Tuning a nanobody against Aeromonas FliT

The target is the flagellar protein FliT from Aeromonas: MTMAATSLVITDLASQLAANTDLLQHAVNNTDLTEATQLMSERTGILQQIVHISNHLPSPMSADIKGALQQLVEHYLPIEQRLQVQARQQQAEVADQLAKLQRGSKASYAYQRHARN

The starting nanobody, numbered sequentially along the chain like the target: QVKLQESGGGLVQPGESLTLSCAVSVRSFAGFVLGWYRQAPGKQREMVASINAIGITEYLDSVKGRFTVSRDNTKNTVKLQMNSLKPEDTAIYYCNAYYYSRTRRYDYWGQGTQVTVSS

Predicted starting complex, target first:
């Protein structure tokens, strides 16, 4: 009967983070910038709630609640690091594509100058 | 559509064990929070055990140490191992699964399976 409300909130936030992670991975893989931006905003909100709960527990945490928070951090820290690497890789791919378009434009401009000569 | 199908209920004597199983028909099982609830006659439904997407478990105080919830993401199942059963554990046990799509929560319930522990 008496599951701690804080423990249930932590479980719910972990579920929200799991769902967000799956959707964000899909959006990044498909280069859906609008979706990825929305999901990152939602993710920040979820993470802020986790930090808030961690900082505002008014009594000594039970071992169960402390353990749940530790598991959450241990699980999602490497995922967050991986998403940052993936975002950098995606940014580099876009930059490469822009550089290729820029080189094509420079080549076209150089060709036009050469042809005038 | 998500469908939940429970199995493993029955009549047992005090001190015996049962394993409940719930099959969840869904394309993406890993993101669900899975749980077992129970309802005895004349009482409100209560959460017995839950397990989230990363394996964090929660238990009703009166079943801690006797019941173990587990999930198998390859078989899309959640199980409840119930040891040292007592007459007080007599109830209809329901499988619950929920997930988020963006900020919306979606809950699904099984039909329930009867567990009776003789007095």
């Amino acid at each position: 009967m008496t599951m701690a409300a804080t423990s249930l909130v932590i479980t719910d936030l972990a579920s929200q983070l799991a769902a967000n992670t799956d959707l964000l991975q899909h959006a990044v893989n498909n280069t859906d910038l609008t979706e990825a931006t929305q999901l990152m905003s939602e993710r920040t909100g979820i993470l802020q709630q986790i930090v808030h709960i961690s900082n505002h527990l008014p009594s000594p945490m039970s071992a169960d609640i402390k353990g749940a928070l530790q598991q959450l951090v241990e699980h999602y820290l490497p995922i967050e690091q991986r998403l940052q690497v993936q975002a950098r890789q995606q940014q580099a791919e876009v930059a490469d594509q822009l550089a290729k378009l820029q080189r094509g434009s420079k080549a076209s401009y150089a060709y036009q100058r050469h042809a005038r000569n | 559509q998500v469908k939940l199908q429970e199995s493993g209920g029955g009549l047992v004597q005090p001190g015996e064990s049962l394993t409940l199983s719930c099959a969840v028909s869904v394309r993406s099982f890993a993101g669900f929070v899975l749980g077992w609830y129970r309802q005895a006659p004349g009482k409100q439904r209560e959460m017995v055990a839950s397990i989230n997407a990363i394996g964090i478990t929660e238990y009703l105080d009166s079943v801690k140490g006797r019941f173990t919830v587990s999930r198998d993401n390859t078989k899309n199942t959640v199980k409840l191992q119930m040891n040292s059963l007592k007459p007080e554990d007599t109830a209809i046990y329901y499988c619950n699964a929920y997930y988020y799509s963006r900020t919306r929560r979606y809950d699904y319930w099984g039909q329930g399976t009867q567990v009776t522990v003789s007095s």

All structures and outcomes here are computed predictions, and none has been tested in the lab.

1. Q: What happens when the nanobody takes isoleucine 56 to threonine in CDR2 and tyrosine 98 to glutamate in CDR3? A: The variant scores below the starting design and has no reliable predicted pose. Ile56 originally rests against the target's Ala68 and Gln71, while Tyr98 grazes its Thr11, Asp12 and Ser15. Threonine offers less nonpolar surface, and glutamate could repel Asp12, so either may contribute. The start remains the current lead.

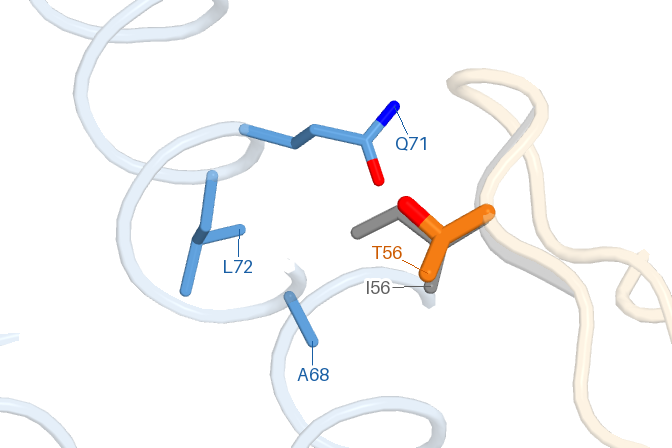
Isoleucine 56 to threonine, laid onto the earlier pose, with the old side chain gray, the new one orange and the target's Ala68, Gln71 and Leu72 blue. Here and below, any dashes link polar atoms that lie close in one sampled model; a bond that most other predictions lack is treated as absent in the text.

2. Q: How about asparagine 52 to valine in CDR2, with tyrosine 99 to isoleucine and arginine 102 to histidine in CDR3? A: This scores above the start, and all three substitutions carry forward. Val52 keeps asparagine's contact with the target's Thr11, while Ile99 gives up a faint touch on Ser15. Arg102's salt bridge to the target's Glu35 gives way to His102 hydrogen bonding with Glu35 and Glu42 and leaning on Leu39 and Glu42. That broader fit may explain the gain, though it is not tested alone.

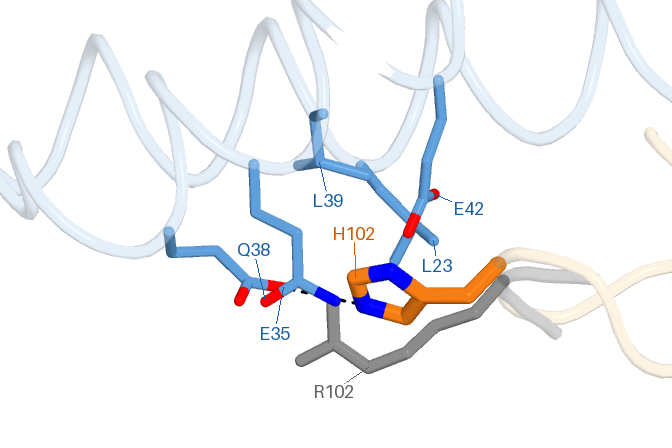
Arginine 102 to histidine, near the target's Glu35, Leu39 and Glu42.

3. Q: What comes of tyrosine 100 to arginine and arginine 105 to leucine, both in CDR3? A: The result is far below the current lead, with no dependable placement. In the lead, Tyr100 hydrogen bonds to the target's Asp12 and lies against Asp12, Ser15 and Gln16, while Arg105 forms a salt bridge with Asp12. Losing both partners for that aspartate is a plausible cause.

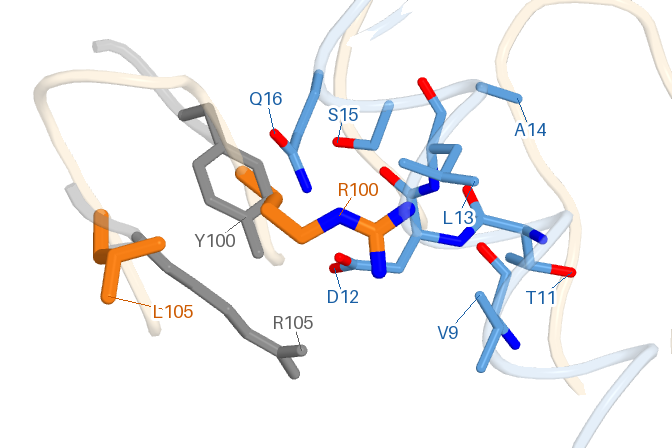
Tyrosine 100 to arginine and arginine 105 to leucine, laid onto the earlier pose around the target's Asp12, Ser15 and Gln16.

4. Q: How does the nanobody take isoleucine 56 to valine, glutamate 58 to aspartate and histidine 102 to phenylalanine? A: It falls far below the current lead, and its position becomes uncertain. The first two substitutions shorten CDR2 side chains: Ile56 touches the target's Ala68 and Leu72, and Glu58 hydrogen bonds to its Ser7. Phenylalanine, meanwhile, cannot make His102's hydrogen bonds to the target's glutamates. Any of these could matter.

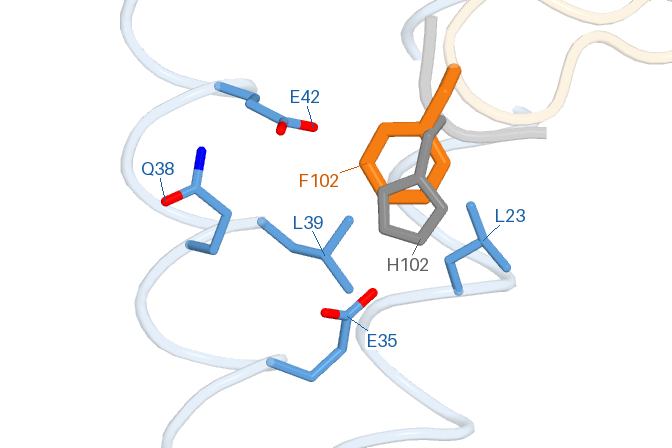
Histidine 102 to phenylalanine, beside the target's Glu35, Leu39 and Glu42.

5. Q: And isoleucine 54 to threonine with glutamate 58 to aspartate, both in CDR2? A: This pair also scores far below the current lead and cannot be placed with confidence. Ile54 nestles against the target's Gln71, Leu72 and His75, with a backbone hydrogen bond to Gln71. Smaller, more polar threonine probably fills that spot poorly, but aspartate 58 appears in the previous variant too and may share the blame.

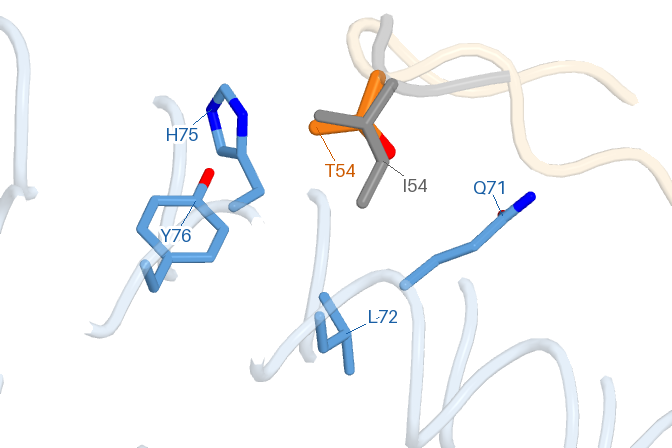
Isoleucine 54 to threonine, among the target's Gln71, Leu72 and His75.

6. Q: What do phenylalanine 32 to valine in CDR1 and serine 101 to tyrosine in CDR3 do? A: Together they score above the current lead and are kept. Position 32 makes no lasting contact with FliT in either form. Ser101 only brushes the target's Leu23, whereas Tyr101 settles against it. An aromatic ring covering a leucine is the visible gain, though Val32 could act indirectly through loop shape.

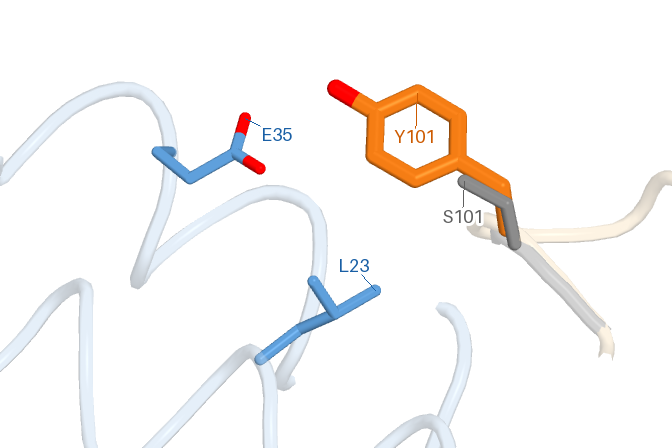
Serine 101 to tyrosine, with the target's Leu23 and Glu35.

7. Q: Where do valine 52 to tyrosine and tyrosine 100 to glutamate leave the design? A: They leave it far below the current lead, without a trustworthy pose. Val52 sits lightly against the target's Thr11 and Ala14, where a large ring may not fit. Glutamate at 100 would replace a hydrogen bond donor to the target's Asp12 with a like charge.

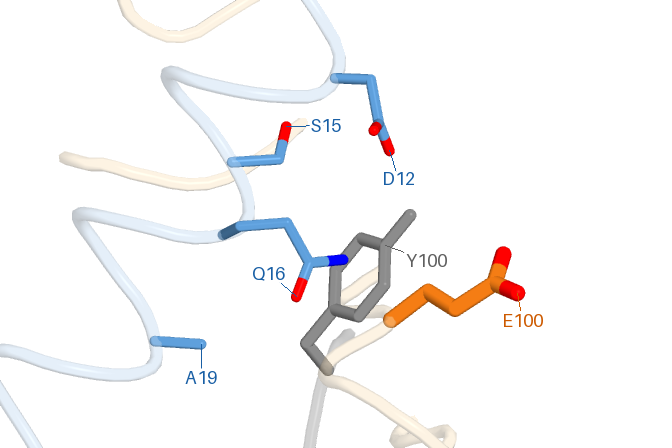
Tyrosine 100 to glutamate, near the target's Asp12, Ser15 and Gln16.

8. Q: What is the effect of serine 50 to isoleucine in CDR2 and tyrosine 98 to histidine? A: The variant scores about level with the current lead, which stays. Ile50 makes fuller contact with the target's Thr11 than serine does. Tyr98 by now hydrogen bonds to the target's Asp12 and rests on Ser15; histidine keeps the Ser15 contact and moves its hydrogen bond there. The changes may offset each other, or each may matter little.

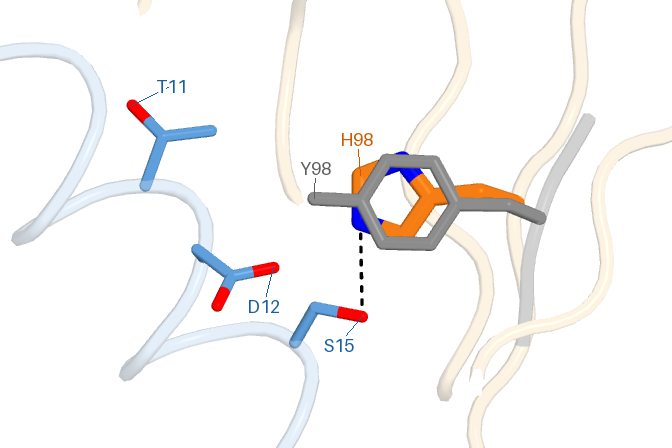
Tyrosine 98 to histidine, by the target's Thr11, Asp12 and Ser15.

9. Q: How do valine 33 to isoleucine in CDR1, tyrosine 100 to tryptophan and tyrosine 101 to arginine fare? A: They land far below the current lead, and no clear binding arrangement is predicted. Val33 and Tyr100 both touch the target's Ser15, so enlarging both could crowd that helix. Tryptophan also lacks the hydroxyl suited to the target's Asp12, and arginine brings charge to where Tyr101 covers its Leu23.

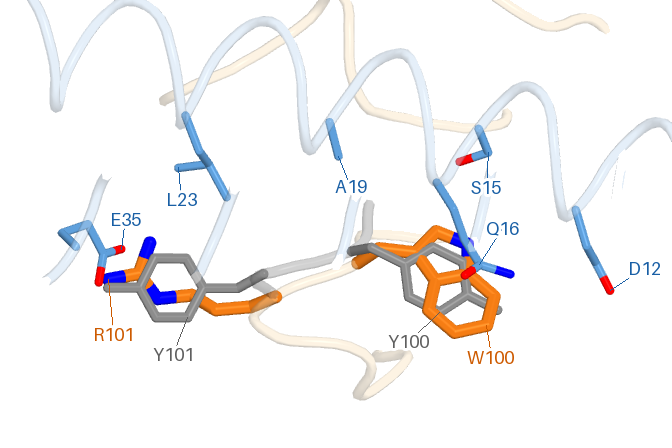
Tyrosine 100 to tryptophan and tyrosine 101 to arginine, with the target's Asp12, Ser15, Gln16 and Leu23.

10. Q: What about glycine 31 to isoleucine in CDR1 with glutamate 58 to alanine? A: This variant scores above the current lead and replaces it. Gly31 has no stable contact, but Ile31 reaches the target's Ala18, Ala19 and Asp22. Ala58 gives up glutamate's hydrogen bond, by now to the target's Thr11, and tucks against Ser7 and Leu8. The nanobody's Val52 also gains contact with Ala14. Added nonpolar contact seems to outweigh the lost bond, though neither substitution can claim sole credit.

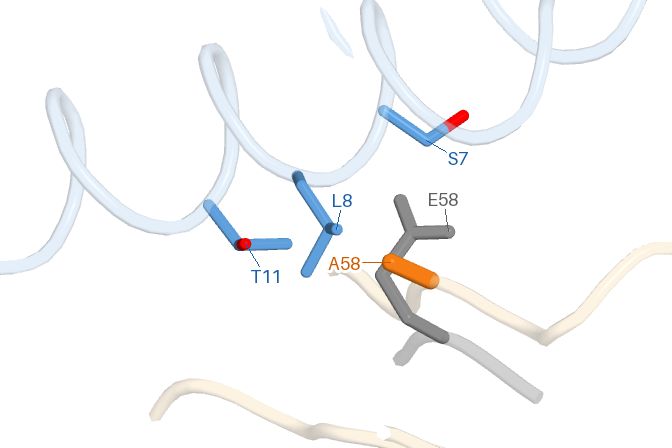
Glutamate 58 to alanine, facing the target's Ser7, Leu8 and Thr11.

11. Q: What follows from tyrosine 98 to arginine and histidine 102 to arginine? A: The design drops far below the current lead. Arg98 forms a salt bridge with the target's Asp12 but loses tyrosine's contact with Ser15, and the nanobody's Arg105 loses its own bridge to Asp12. Arg102 pairs with the target's Glu35 and Glu42 and touches Leu23 and Leu39, while histidine's contact with Gln38 disappears. Arg98 and Arg105 may compete for one aspartate, but the contacts do not fully explain so large a drop.

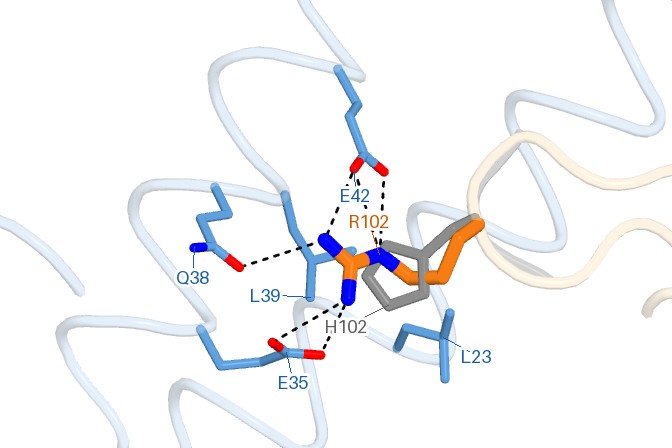
Histidine 102 to arginine, with the target's Leu23, Glu35, Leu39 and Glu42.

12. Q: How does isoleucine 54 to asparagine combine with tyrosine 98 to asparagine? A: The combination scores far below the current lead, with its pose in doubt. Asparagine is a polar substitute for Ile54 against the target's Leu72 and His75, and is probably too short to span Asp12 and Ser15 as Tyr98 does.

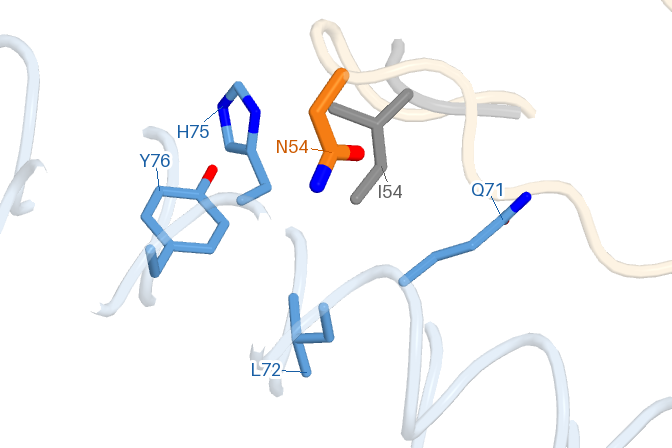
Isoleucine 54 to asparagine, near the target's Gln71, Leu72 and His75.

13. Q: What results from alanine 58 to histidine and tyrosine 98 to histidine? A: The variant comes in far below the current lead. His58 still touches the target's Leu8 and hydrogen bonds to Ser7. His98 hydrogen bonds to the target's Ser15 but loses tyrosine's packing there and its bond to Asp12. Since His98 is tolerated in variant 8, bulk at 58 is a suspect, although the background differs and the contacts show no obvious cause.

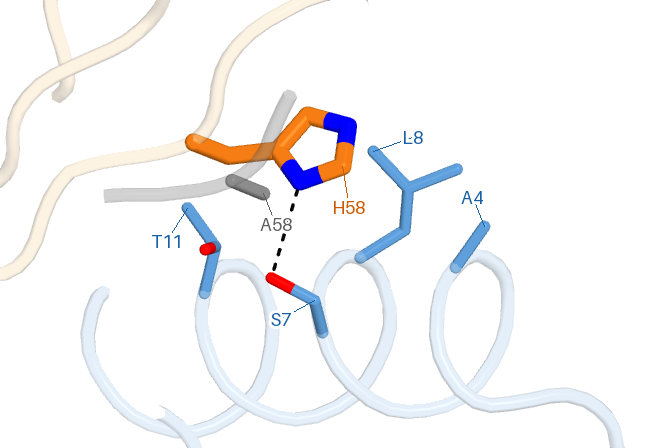
Alanine 58 to histidine, beside the target's Ser7, Leu8 and Thr11.

14. Q: What happens with tyrosine 101 to glutamate and histidine 102 to tryptophan? A: Far below the current lead is where this one ends up, with no settled pose. Glutamate would put a negative charge against the target's Leu23 and near its acidic Glu35. Tryptophan may be too bulky for His102's place among the target's Glu35, Gln38, Leu39 and Glu42.

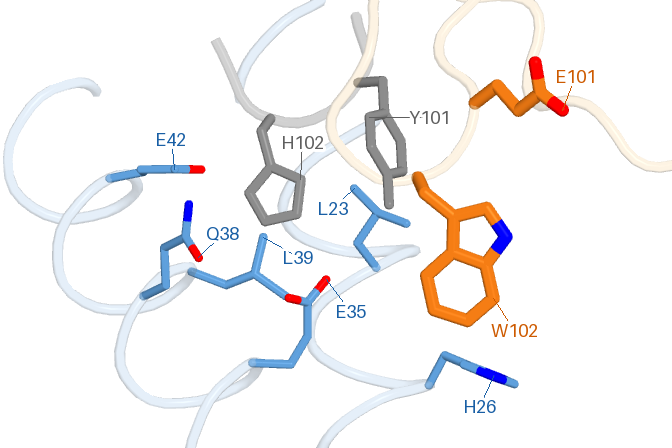
Tyrosine 101 to glutamate and histidine 102 to tryptophan, laid onto the earlier pose near the target's Leu23, Glu35 and Glu42.

15. Q: How about threonine 57 to serine and tyrosine 59 to methionine in CDR2, plus tyrosine 101 to phenylalanine? A: These score far below the current lead, and the complex is not reliably predicted. Thr57 only skims the target's Ser7 and Thr11, Tyr59 only skims Ala4, and phenylalanine should still be able to cover Leu23. The contacts do not explain this result.

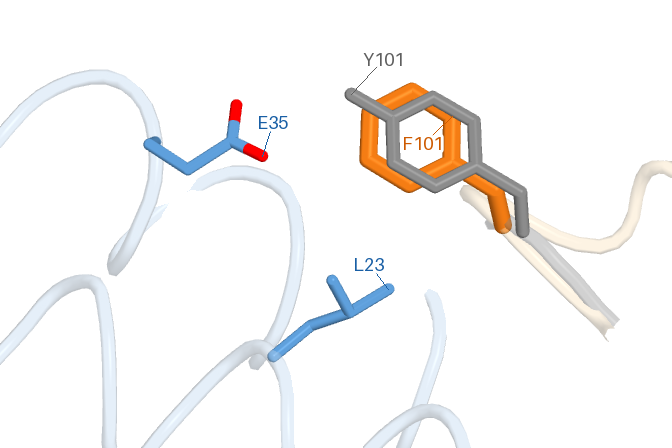
Tyrosine 101 to phenylalanine, by the target's Leu23 and Glu35.

16. Q: What do valine 33 to methionine and valine 52 to serine bring? A: They score roughly the same as the current lead and are not adopted. Met33 keeps valine's contact with the target's Ser15 and extends to Thr11, while Ser52 largely withdraws from Thr11 and Ala14. The nanobody's Ile54 gains packing with Gln71 and its Ile56 with Thr11, but its Ile31 loses Ala19. Contact appears to be redistributed with little net change.

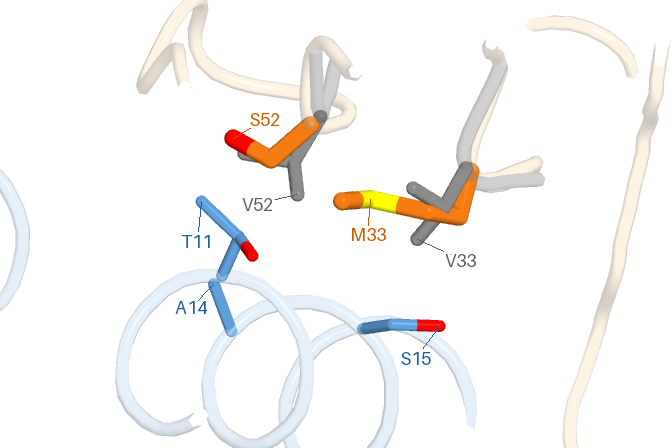
Valine 33 to methionine and valine 52 to serine, along the target's Thr11, Ala14 and Ser15.

17. Q: How do tyrosine 100 to isoleucine and tyrosine 101 to phenylalanine compare? A: They fall far below the current lead, leaving the placement unresolved. Isoleucine has neither a hydroxyl for the target's Asp12 nor a flat ring to lay along Ser15 and Gln16. Phe101 also features in variant 15, so it cannot be assumed harmless.

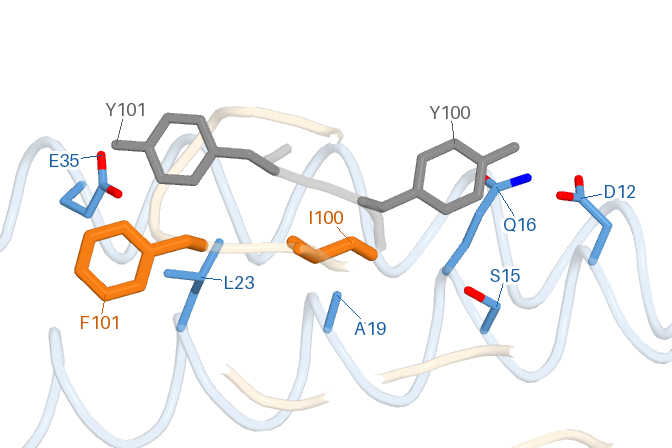
Tyrosine 100 to isoleucine and tyrosine 101 to phenylalanine, laid onto the earlier pose by the target's Asp12, Gln16 and Leu23.

18. Q: And tyrosine 59 to threonine with tyrosine 100 to phenylalanine? A: Again the variant scores far below the current lead and lacks a convincing pose. Phenylalanine keeps Tyr100's ring but removes its hydroxyl, suggesting that the hydrogen bond to the target's Asp12 matters. However, Tyr59 is also replaced in variant 15, and it might support the nanobody's own structure despite hardly meeting the target's Ala4.

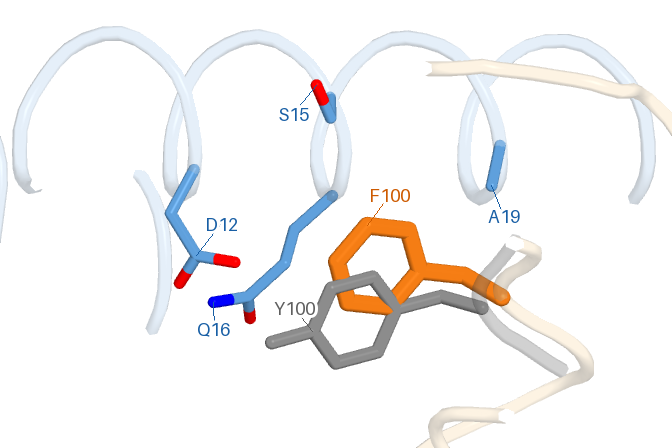
Tyrosine 100 to phenylalanine, against the target's Asp12, Ser15 and Gln16.

19. Q: What comes of tyrosine 98 to valine and tyrosine 101 to histidine? A: The pair scores below the current lead. His101 still rests on the target's Leu23, but Val98 loses tyrosine's hold on Asp12 and Ser15. The nanobody's Ile31 also slips from the target's Ala18, and its Ala58 from Leu8. Shortening position 98 may loosen the wider fit, although His101 could contribute.

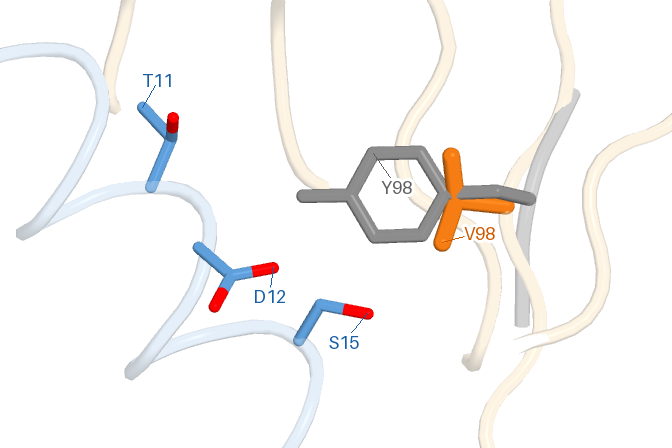
Tyrosine 98 to valine, near the target's Thr11, Asp12 and Ser15.

The best design overall is variant 10, which retains the substitutions from variants 2 and 6. It scores far above the start, with a confidently predicted interface: QVKLQESGGGLVQPGESLTLSCAVSVRSFAIVVLGWYRQAPGKQREMVASIVAIGITAYLDSVKGRFTVSRDNTKNTVKLQMNSLKPEDTAIYYCNAYIYYHTRRYDYWGQGTQVTVSS

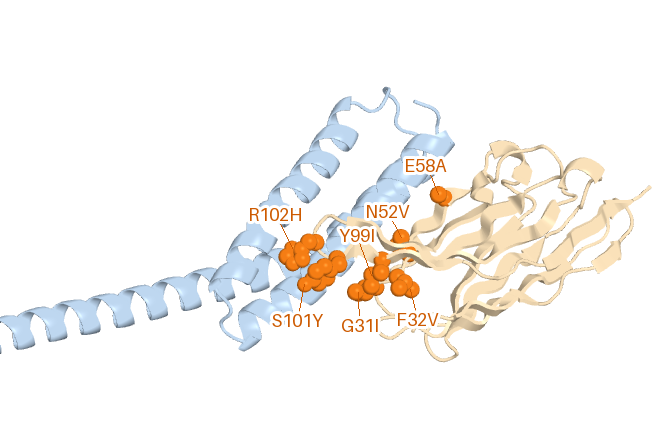
The final complex, with FliT pale blue, the nanobody pale orange and side chains that differ from the start as orange spheres.

So what does FliT want from a binder? The predictions favor polar partners for its acidic residues. The nanobody's Tyr98 and Tyr100 hydrogen bond to the target's Asp12 and cover Ser15, while Arg105 supplies a salt bridge. Every variant replacing Tyr100 scores far lower, though each has other substitutions too. The nanobody's His102 suits the target's Glu35 and Glu42, and its framework Lys64 pairs with the target's Asp64.

Elsewhere, the predictions favor close packing on the target's helices: the nanobody's Ile54 and Ile56 on the patch spanning Ala68, Gln71, Leu72 and His75, Ile31 on Ala18, Ala19 and Asp22, Tyr101 on Leu23, and a small Ala58 beside Ser7 and Leu8. Valines at 33 and 52 serve well, with some room for variation.

The predictions argue against acidic side chains at the nanobody's positions 98, 100 and 101, smaller or polar replacements at 54 and 56, and phenylalanine or tryptophan at 102. Adding arginines for extra salt bridges does not pay off either. Because substitutions always come in groups, these preferences remain inferences.